Scientist: A tryptophan, with its broad indole ring, lies among the strands at this site on an (S)-ureidoglycine aminohydrolase cupin domain-containing protein from unclassified Elusimicrobiota. The binder is an antibody Fv, numbered sequentially along its heavy (HC) and light (LC) chains.

The target is: MRKITVIKPDEAFLRARAVRNWPVWESPVAQFDWQYGEDEACLFLEGKAVVSWPSGSATIAAGDFVVFPKSLSCRWEVLEPVKKHYKSGIFVEAE

The starting design is: VH: QVQLLESGGKLVKPGGSLRLSCAASGFKSKYSDMIWIRQAPGKGLEWISYISSKGDKTIYADSLMGRFTISRDNAKNSLYLQMNSLRTEDTAVYYCARIVYVPRSRSDFGFYIDHWGQGTLVTVSS VL: DIVMTQSPLSLPVTPGEPASISCRSSQSLLDSDGVNLLEWYLQKPGQSPQLLIYLASKRASGVPDRFSGSGSGTDFTLKISRVEAEDAGVYYCMQTLTYPPTFGGGTKVEIK

Structure prediction before any mutation:
């Protein structure tokens, strides 16, 4: 299984991919299990979440760009209300 | 670790007033919606009040007849219940509790109560 | 308000045996997305309630897999496949479809 990738993108990265045109998802403080049926890339605009899986965890906050790999089974803990752009069915290598 | 600790429950006479407190620790309460639930001795659970994380939205059970006021002080990580015109049927253990949301669709959320305090007993009796 | 009715009121169970608790609502708990907004809580003796099941069938974190929830619409069931001594207490269902959220009257599970 590919690793979760978290980066701090610059505006050129975001413009090249039209990330700010992607659909928006919002969440209050929440906790849930999730399984990714497709790769999903996200830009966090607001909030903070911890995503955990058997071999690790990642803390994601406003300004972070994250890619969740297909087949990841994880637990989300939204610690501060989240607003994020997302796009399913796309993998973005964060070099 | 998330903890909720109620205080202020005591014996009061009918018609009296009482203020309950709930001290939150292990999380920033300003991000959580909170509720009060009560349980009369030997009886079931009754939801009584809700307050949004910012404190700008409140909901009350109709059975309270406007006698109770929920409030919060996010700087002190605390939740309050002001109870006025108390009646014998208000005798109960009062719990503060935290709501956590769970997705039920792309844009909609259900909720559940993930942590309850230990409760504080209010007895209304002559 | 949505009325929640539980049965039985009391359920004595021999350790190791299954238990089944029923909860009925006065109206359907299916939301527009086909999700049942029904939860189960356990209040162990001398303790505050704790979440077992949400969305009718999803186990809360840390809840043993011997607990399972099922049902849809107005009829819901909590099953304990093999009851243990620590499962003693009062079980409550709660609906969250409409305000006010309302609880069932409780089912007391006693270990015999």
């Amino acid at each position: 299984m590919r690793k979760i990738t978290v980066i701090k993108p610059d505006e050129a990265f975001l413009r090249a991919r039209a990330v700010r045109n992607w659909p928006v998802w919002e969440s209050p403080v929440a906790q849930f299990d999730w399984q990714y049926g497709e790769d999903e890339a996200c830009l966090f605009l607001e909030g903070k979440a911890v995503v955990s899986w058997p071999s690790g965890s990642a803390t994601i906050a406003a300004g972070d760009f994250v890619v969740f790999p297909k087949s990841l089974s994880c637990r989300w803990e939204v610690l501060e209300p989240v607003k994020k752009h997302y796009k399913s069915g796309i993998f973005v290598e964060a070099e | 670790q998330v903890q909720l600790l109620e205080s202020g429950g005591k014996l009061v006479k009918p018609g009296g007033s009482l203020r309950l407190s709930c001290a939150a620790s292990g999380f920033k309460s300003k991000y959580s919606d909170m509720i009060w639930i009560r349980q009369a001795p030997g009886k079931g659970l009754e939801w009584i009040s809700y307050i949004s994380s910012k404190g700008d939205k409140t909901i009350y059970a109709d059975s309270l007849m406007g006698r109770f006021t929920i409030s919060r002080d996010n700087a002190k990580n605390s939740l309050y219940l002001q109870m006025n015109s108390l009646r014998t049927e208000d005798t109960a253990v009062y719990y503060c509790a935290r709501i956590v949301y769970v997705p039920r669709s792309r844009s909609d959320f259900g909720f559940y109560i993930d942590h309850w305090g230990q409760g504080t007993l209010v007895t209304v009796s002559s | 308000d949505i009325v929640m009715t539980q049965s039985p009121l009391s359920l004595p169970v021999t350790p190791g045996e299954p238990a089944s608790i029923s909860c009925r609502s006065s109206q359907s708990l299916l939301d527009s997305d086909g999700v049942n907004l029904l939860e189960w809580y356990l209040q162990k003796p001398g303790q505050s309630p704790q979440l077992l099941i949400y969305l009718a069938s999803k186990r809360a974190s840390g809840v043993p897999d011997r607990f399972s929830g099922s049902g849809s619409g107005t009829d819901f069931t909590l099953k304990i496949s093999r009851v243990e001594a620590e499962d003693a207490g009062v079980y409550y269902c709660m609906q969250t479809l409409t305000y006010p959220p309302t609880f069932g009257g409780g089912t007391k599970v006693e270990i015999k």

Colleague: All the structures and outcomes here are computed predictions, not measurements. Each step is compared with the baseline, the best design so far. Residues without an HC or LC label are the target's.

Scientist: Following HC S107H in CDR-H3, how does binding compare with the start?

Colleague: It is predicted to be comparable. Neither design has a reliable placement on the target, so there are no contacts to interpret. The start remains the baseline.

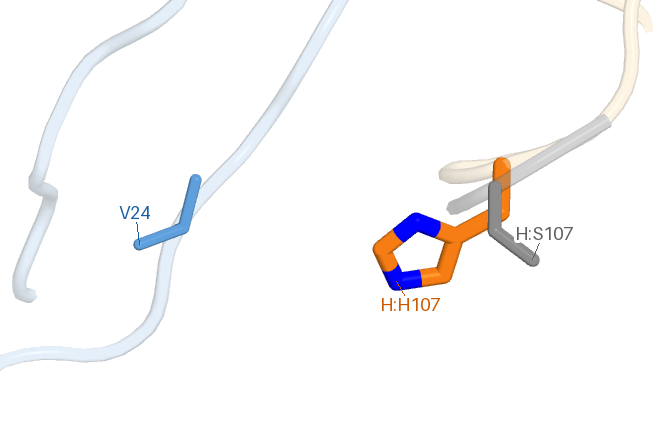
HC S107H near target Val24, with the old side chain gray, the new one orange and the target blue. Only one of the repeated predictions is pictured each time, with dashes for its possible hydrogen bonds; a bond that most other predictions lack is treated as absent in the text.

Scientist: Is HC P103L, in the same loop, predicted to bind more strongly?

Colleague: Yes, and it becomes the baseline. The antibody now takes a definite position, with HC Leu103 against Phe32 and Trp34. Leucine plausibly suits those aromatic rings, and removing proline may also free the backbone.

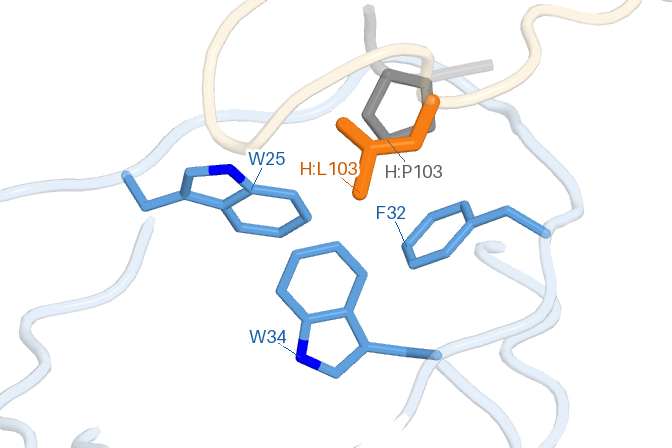
HC P103L with target Trp25, Phe32 and Trp34.

Scientist: How would you classify the effect of HC V102T next door?

Colleague: Predicted binding increases, so it is kept. HC Val102 only grazes Gln31 and Phe32, whereas threonine hydrogen-bonds to the Gln31 backbone. It adds a hydroxyl with little change in shape, which probably explains the gain.

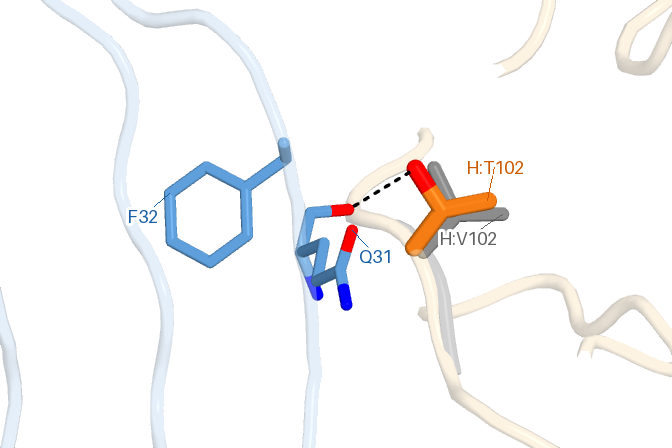
HC V102T with target Gln31 and Phe32.

Scientist: How does HC Y101E compare with the baseline?

Colleague: It is predicted to bind far worse and is dropped. HC Tyr101 rests on Pro28 and Ala30 and pairs its backbone with those of Val29 and Gln31. With glutamate, the placement becomes uncertain; a charge probably suits this nonpolar patch poorly.

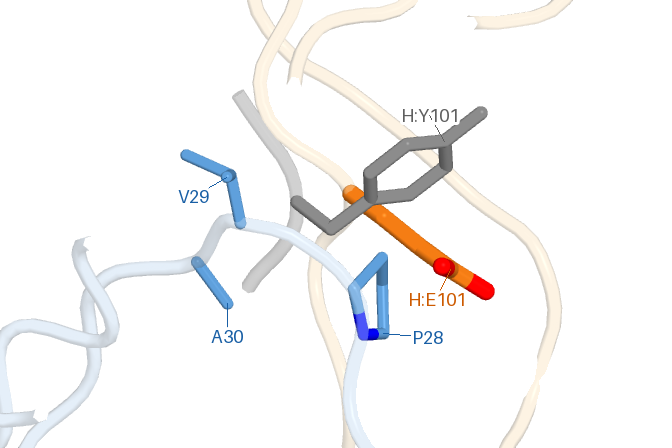
HC Y101E laid onto the earlier pose, with target Pro28, Val29 and Ala30.

Scientist: Do HC R106I and HC F109E together strengthen binding?

Colleague: No, predicted binding is far weaker, and neither stays. In the baseline's CDR-H3, HC Arg106 lies against Trp34 and forms a salt bridge with Glu40, while HC Phe109 covers Ser27, Pro28 and Ala30. The variant has no dependable placement, and either loss could be responsible.

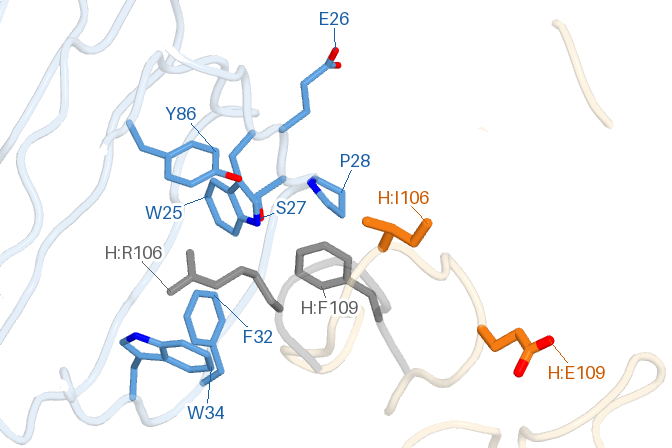
HC R106I and HC F109E laid onto the earlier pose, with target residues including Trp25, Pro28 and Trp34.

Scientist: What is the effect of HC R106I with the framework replacement LC Y54N?

Colleague: Modelled binding decreases, so the baseline stands. HC Ile106 keeps the backbone hydrogen bond to Trp25 but loses Trp34 and Glu40. LC Tyr54's faint touch on Arg75 also disappears. The arginine seems the larger loss, though it isn't tested alone.

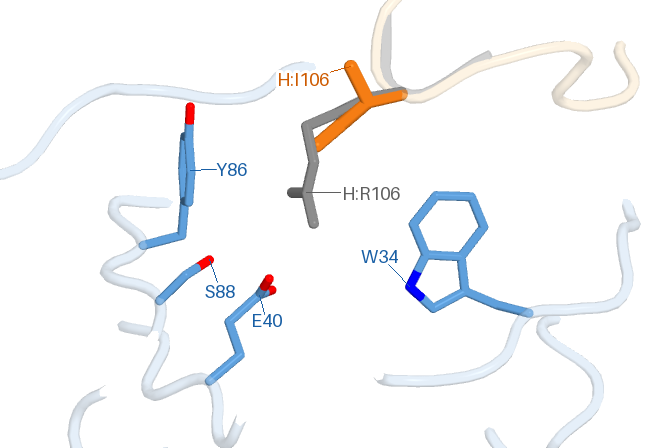
HC R106I with target Trp34, Glu40, Tyr86 and Ser88.

Scientist: Following HC T102V and HC D108N, how does the binder compare?

Colleague: It is predicted to bind worse, and both are discarded. Returning to valine removes the hydrogen bond to Gln31, while neither residue at HC 108 holds a contact. That agrees with threonine's earlier gain on its own.

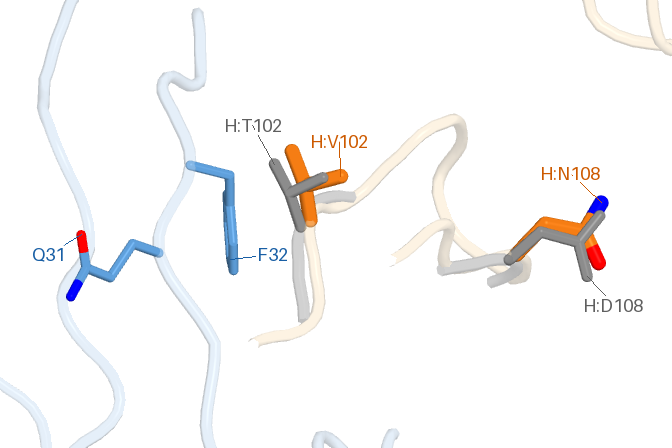
HC T102V and HC D108N with target Gln31 and Phe32.

Scientist: Is HC S32Y, in CDR-H1, expected to bind more strongly?

Colleague: Yes, and it carries forward. The serine makes no lasting contact, but tyrosine reaches Val29, presumably covering nonpolar surface on that target loop.

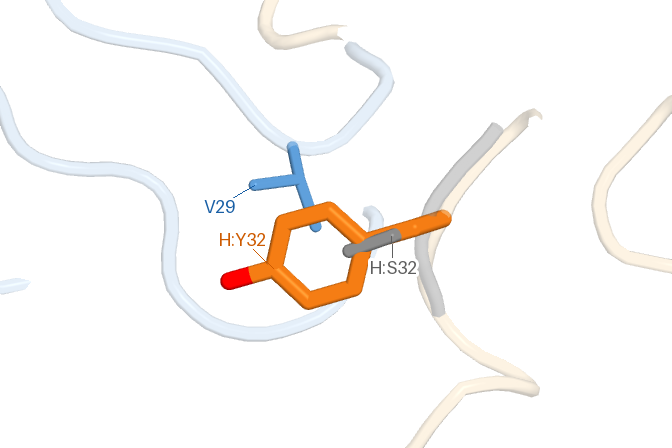
HC S32Y with target Val29.

Scientist: And the effect of its neighbor, HC Y31N?

Colleague: Predicted binding decreases sharply, so tyrosine stays. HC Tyr31 hydrogen-bonds to Glu80 and lies against both Glu80 and Pro81. Asparagine is probably too short to replace that ring, and the antibody's position becomes uncertain.

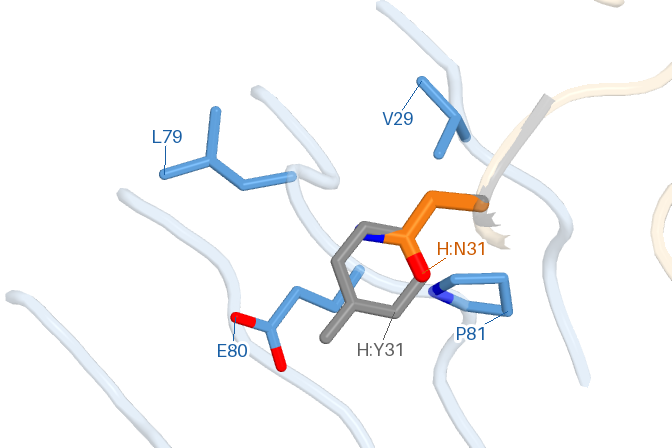
HC Y31N laid onto the earlier pose, with target Val29, Leu79, Glu80 and Pro81.

Scientist: How does HC S53R, in CDR-H2, fare together with HC S107H?

Colleague: The pair is predicted to bind better and joins the baseline. Neither serine holds a contact, whereas HC Arg53 leans on Pro81 and HC His107 brushes Trp25 and Tyr86. Arginine's long chain may matter more, but histidine's earlier neutral result comes from a design without a settled position, so the credit stays open.

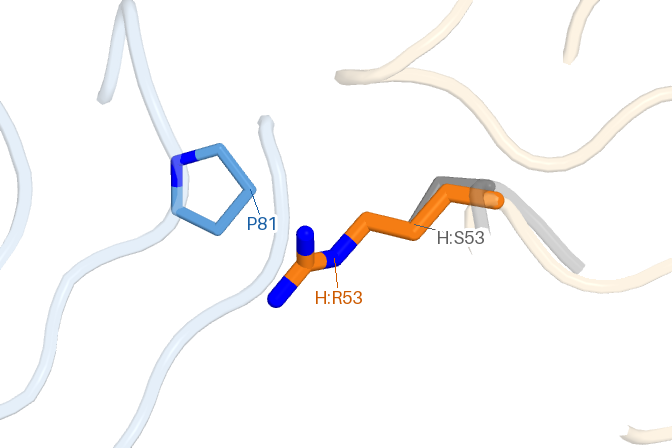
HC S53R with target Pro81.

Scientist: Is HC Y101I predicted to bind more strongly?

Colleague: No, more weakly, and it is set aside. Isoleucine still meets Pro28 and Ala30 and keeps the backbone bond to Gln31, but loses the one to Val29. Nearby, HC Tyr31 trades packing on Glu80 for Val29, HC Val100 trades Ala30 for Gln31, and HC Arg53 leaves Pro81. Tyrosine's shape seems to matter beyond its nonpolar character.

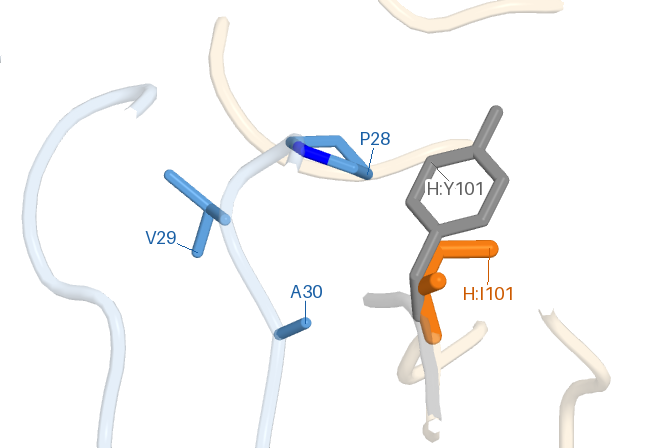
HC Y101I with target Pro28, Val29 and Ala30.

Scientist: How would you classify HC R104Y in CDR-H3?

Colleague: Predicted binding is essentially unchanged, so arginine remains. Neither side chain steadily engages the target. HC Leu103 picks up Trp25, without evident benefit.

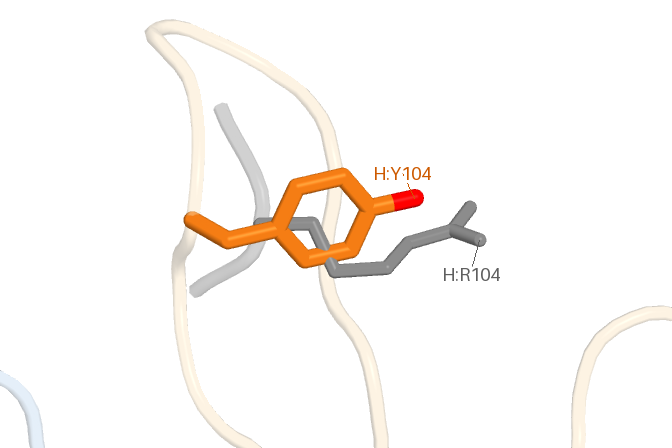
HC R104Y, with no target residue close enough to draw.

Scientist: Following HC Y31K and HC L103F, how does binding compare?

Colleague: It is predicted to be far worse, and neither is kept. The variant cannot be placed reliably. Lysine removes the ring lying on Glu80 and Pro81, and phenylalanine may crowd Phe32 and Trp34 where leucine fits, but the effects can't be separated.

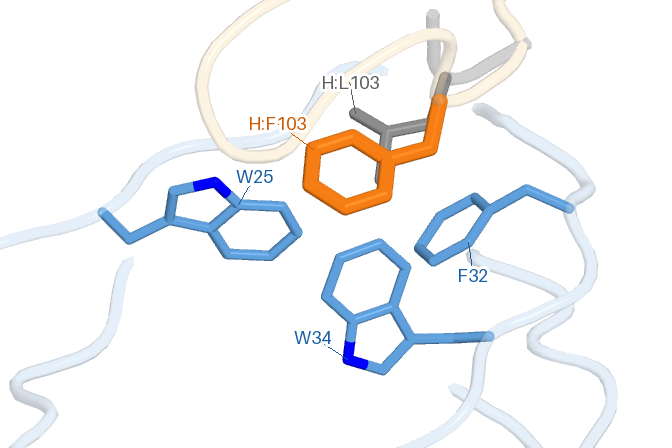
HC L103F with target Trp25, Phe32 and Trp34.

Scientist: Does HC Y31K with HC T102S bind more strongly in the predictions?

Colleague: No, far more weakly, so the baseline holds. HC Lys31 forms a salt bridge with Glu80 but loses Pro81. HC Ser102 keeps the Gln31 hydrogen bond, and HC Phe109 gains Ala30. The charge pair apparently cannot offset losing the ring, threonine's methyl group, or both.

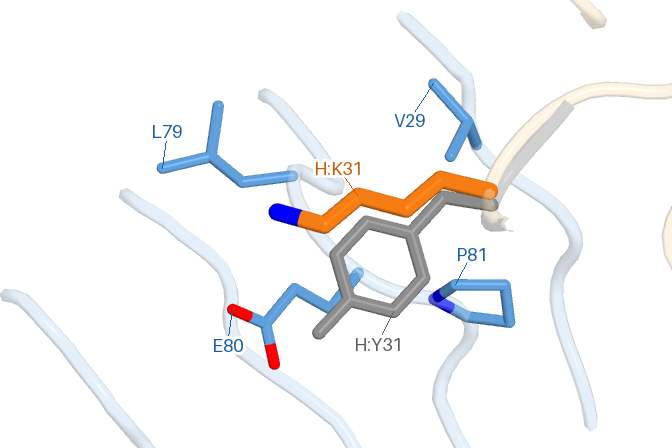
HC Y31K with target Val29, Leu79, Glu80 and Pro81.

Scientist: What is the effect of HC V100L and HC I113F, toward opposite ends of CDR-H3?

Colleague: Computed binding increases, and both carry forward. HC Val100 meets only Ala30, while the longer leucine spans Val29, Ala30 and Gln31. HC 113 has no stable target contact either way, though it could help indirectly by supporting the loop.

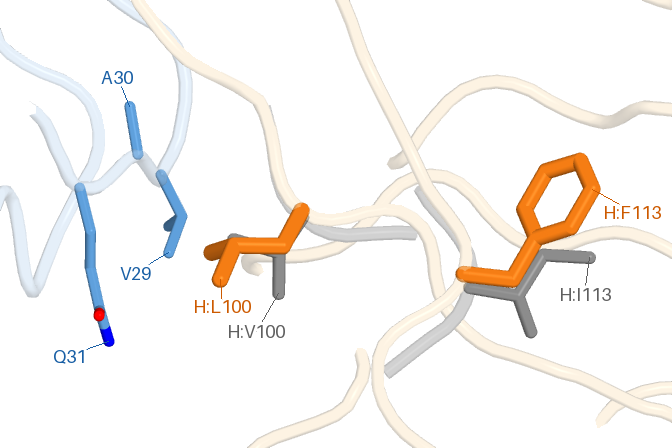
HC V100L and HC I113F with target Val29, Ala30 and Gln31.

Scientist: How does LC D33L, in CDR-L1, compare?

Colleague: It is predicted to bind comparably and isn't adopted. Neither aspartate nor leucine engages the target consistently, which probably explains why removing the charge matters little.

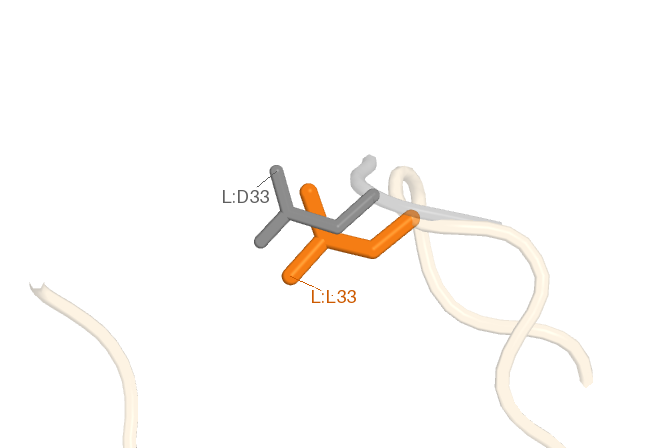
LC D33L, with no target residue close enough to draw.

Scientist: Is HC Y31R with HC S105P predicted to bind more strongly?

Colleague: No, far more weakly, and both are dropped. HC Arg31 retains Glu80 and Pro81 and adds a salt bridge to Glu80. HC Ser105 only skims Trp34, whereas proline meets Trp25, Ser27, Pro28 and Phe32. But the antibody shifts: HC Thr102 loses its Gln31 bond, and HC Arg104 takes over Phe32 and Trp34 from HC Leu103, coming close to the like-charged Lys84. That rearrangement probably outweighs the new contacts.

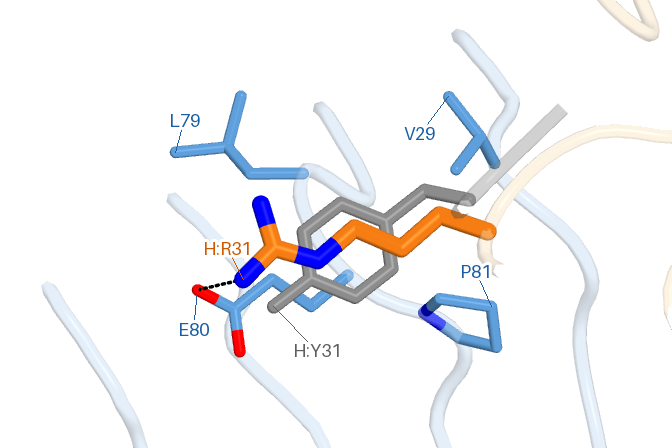
HC Y31R with target Val29, Leu79, Glu80 and Pro81.

Scientist: Which design is best overall?

Colleague: The one carrying HC S32Y, S53R, V100L, V102T, P103L, S107H and I113F, with the LC unchanged. It is predicted to bind far better than the start, with a confidently modelled interface.

Its sequence is: VH: QVQLLESGGKLVKPGGSLRLSCAASGFKSKYYDMIWIRQAPGKGLEWISYISRKGDKTIYADSLMGRFTISRDNAKNSLYLQMNSLRTEDTAVYYCARILYTLRSRHDFGFYFDHWGQGTLVTVSS VL: DIVMTQSPLSLPVTPGEPASISCRSSQSLLDSDGVNLLEWYLQKPGQSPQLLIYLASKRASGVPDRFSGSGSGTDFTLKISRVEAEDAGVYYCMQTLTYPPTFGGGTKVEIK

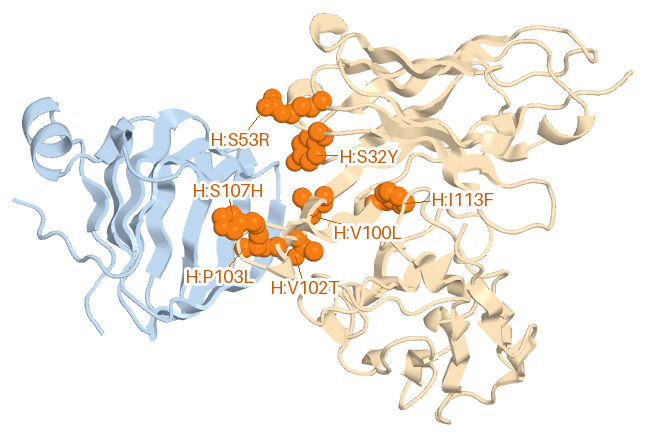
The final complex, with the target pale blue, the binder pale orange and side chains that differ from the start as orange spheres.

Scientist: So what does this target want from a binder?

Colleague: The predictions favor a CDR-H3 that follows the target from Pro28 to Gln31, with leucine at HC 100, tyrosine at HC 101 and threonine's hydroxyl at HC 102. Leucine at HC 103 covers the aromatic patch of Trp25, Phe32 and Trp34. Arginine at HC 106 reaches Trp34 and Glu40, and phenylalanine at HC 109 lies over Trp25, Ser27 and Pro28. Against the target's loops, large side chains are favored: HC Tyr31 on Glu80 and Pro81, HC Tyr32 on Val29, and HC Arg53 on Pro81.

The predictions argue against replacing HC Tyr31 or HC Tyr101, removing the hydroxyl at HC 102, or combinations that sacrifice HC Arg106. They also favor preserving this packing and backbone hydrogen bonding over gaining a salt bridge at their expense.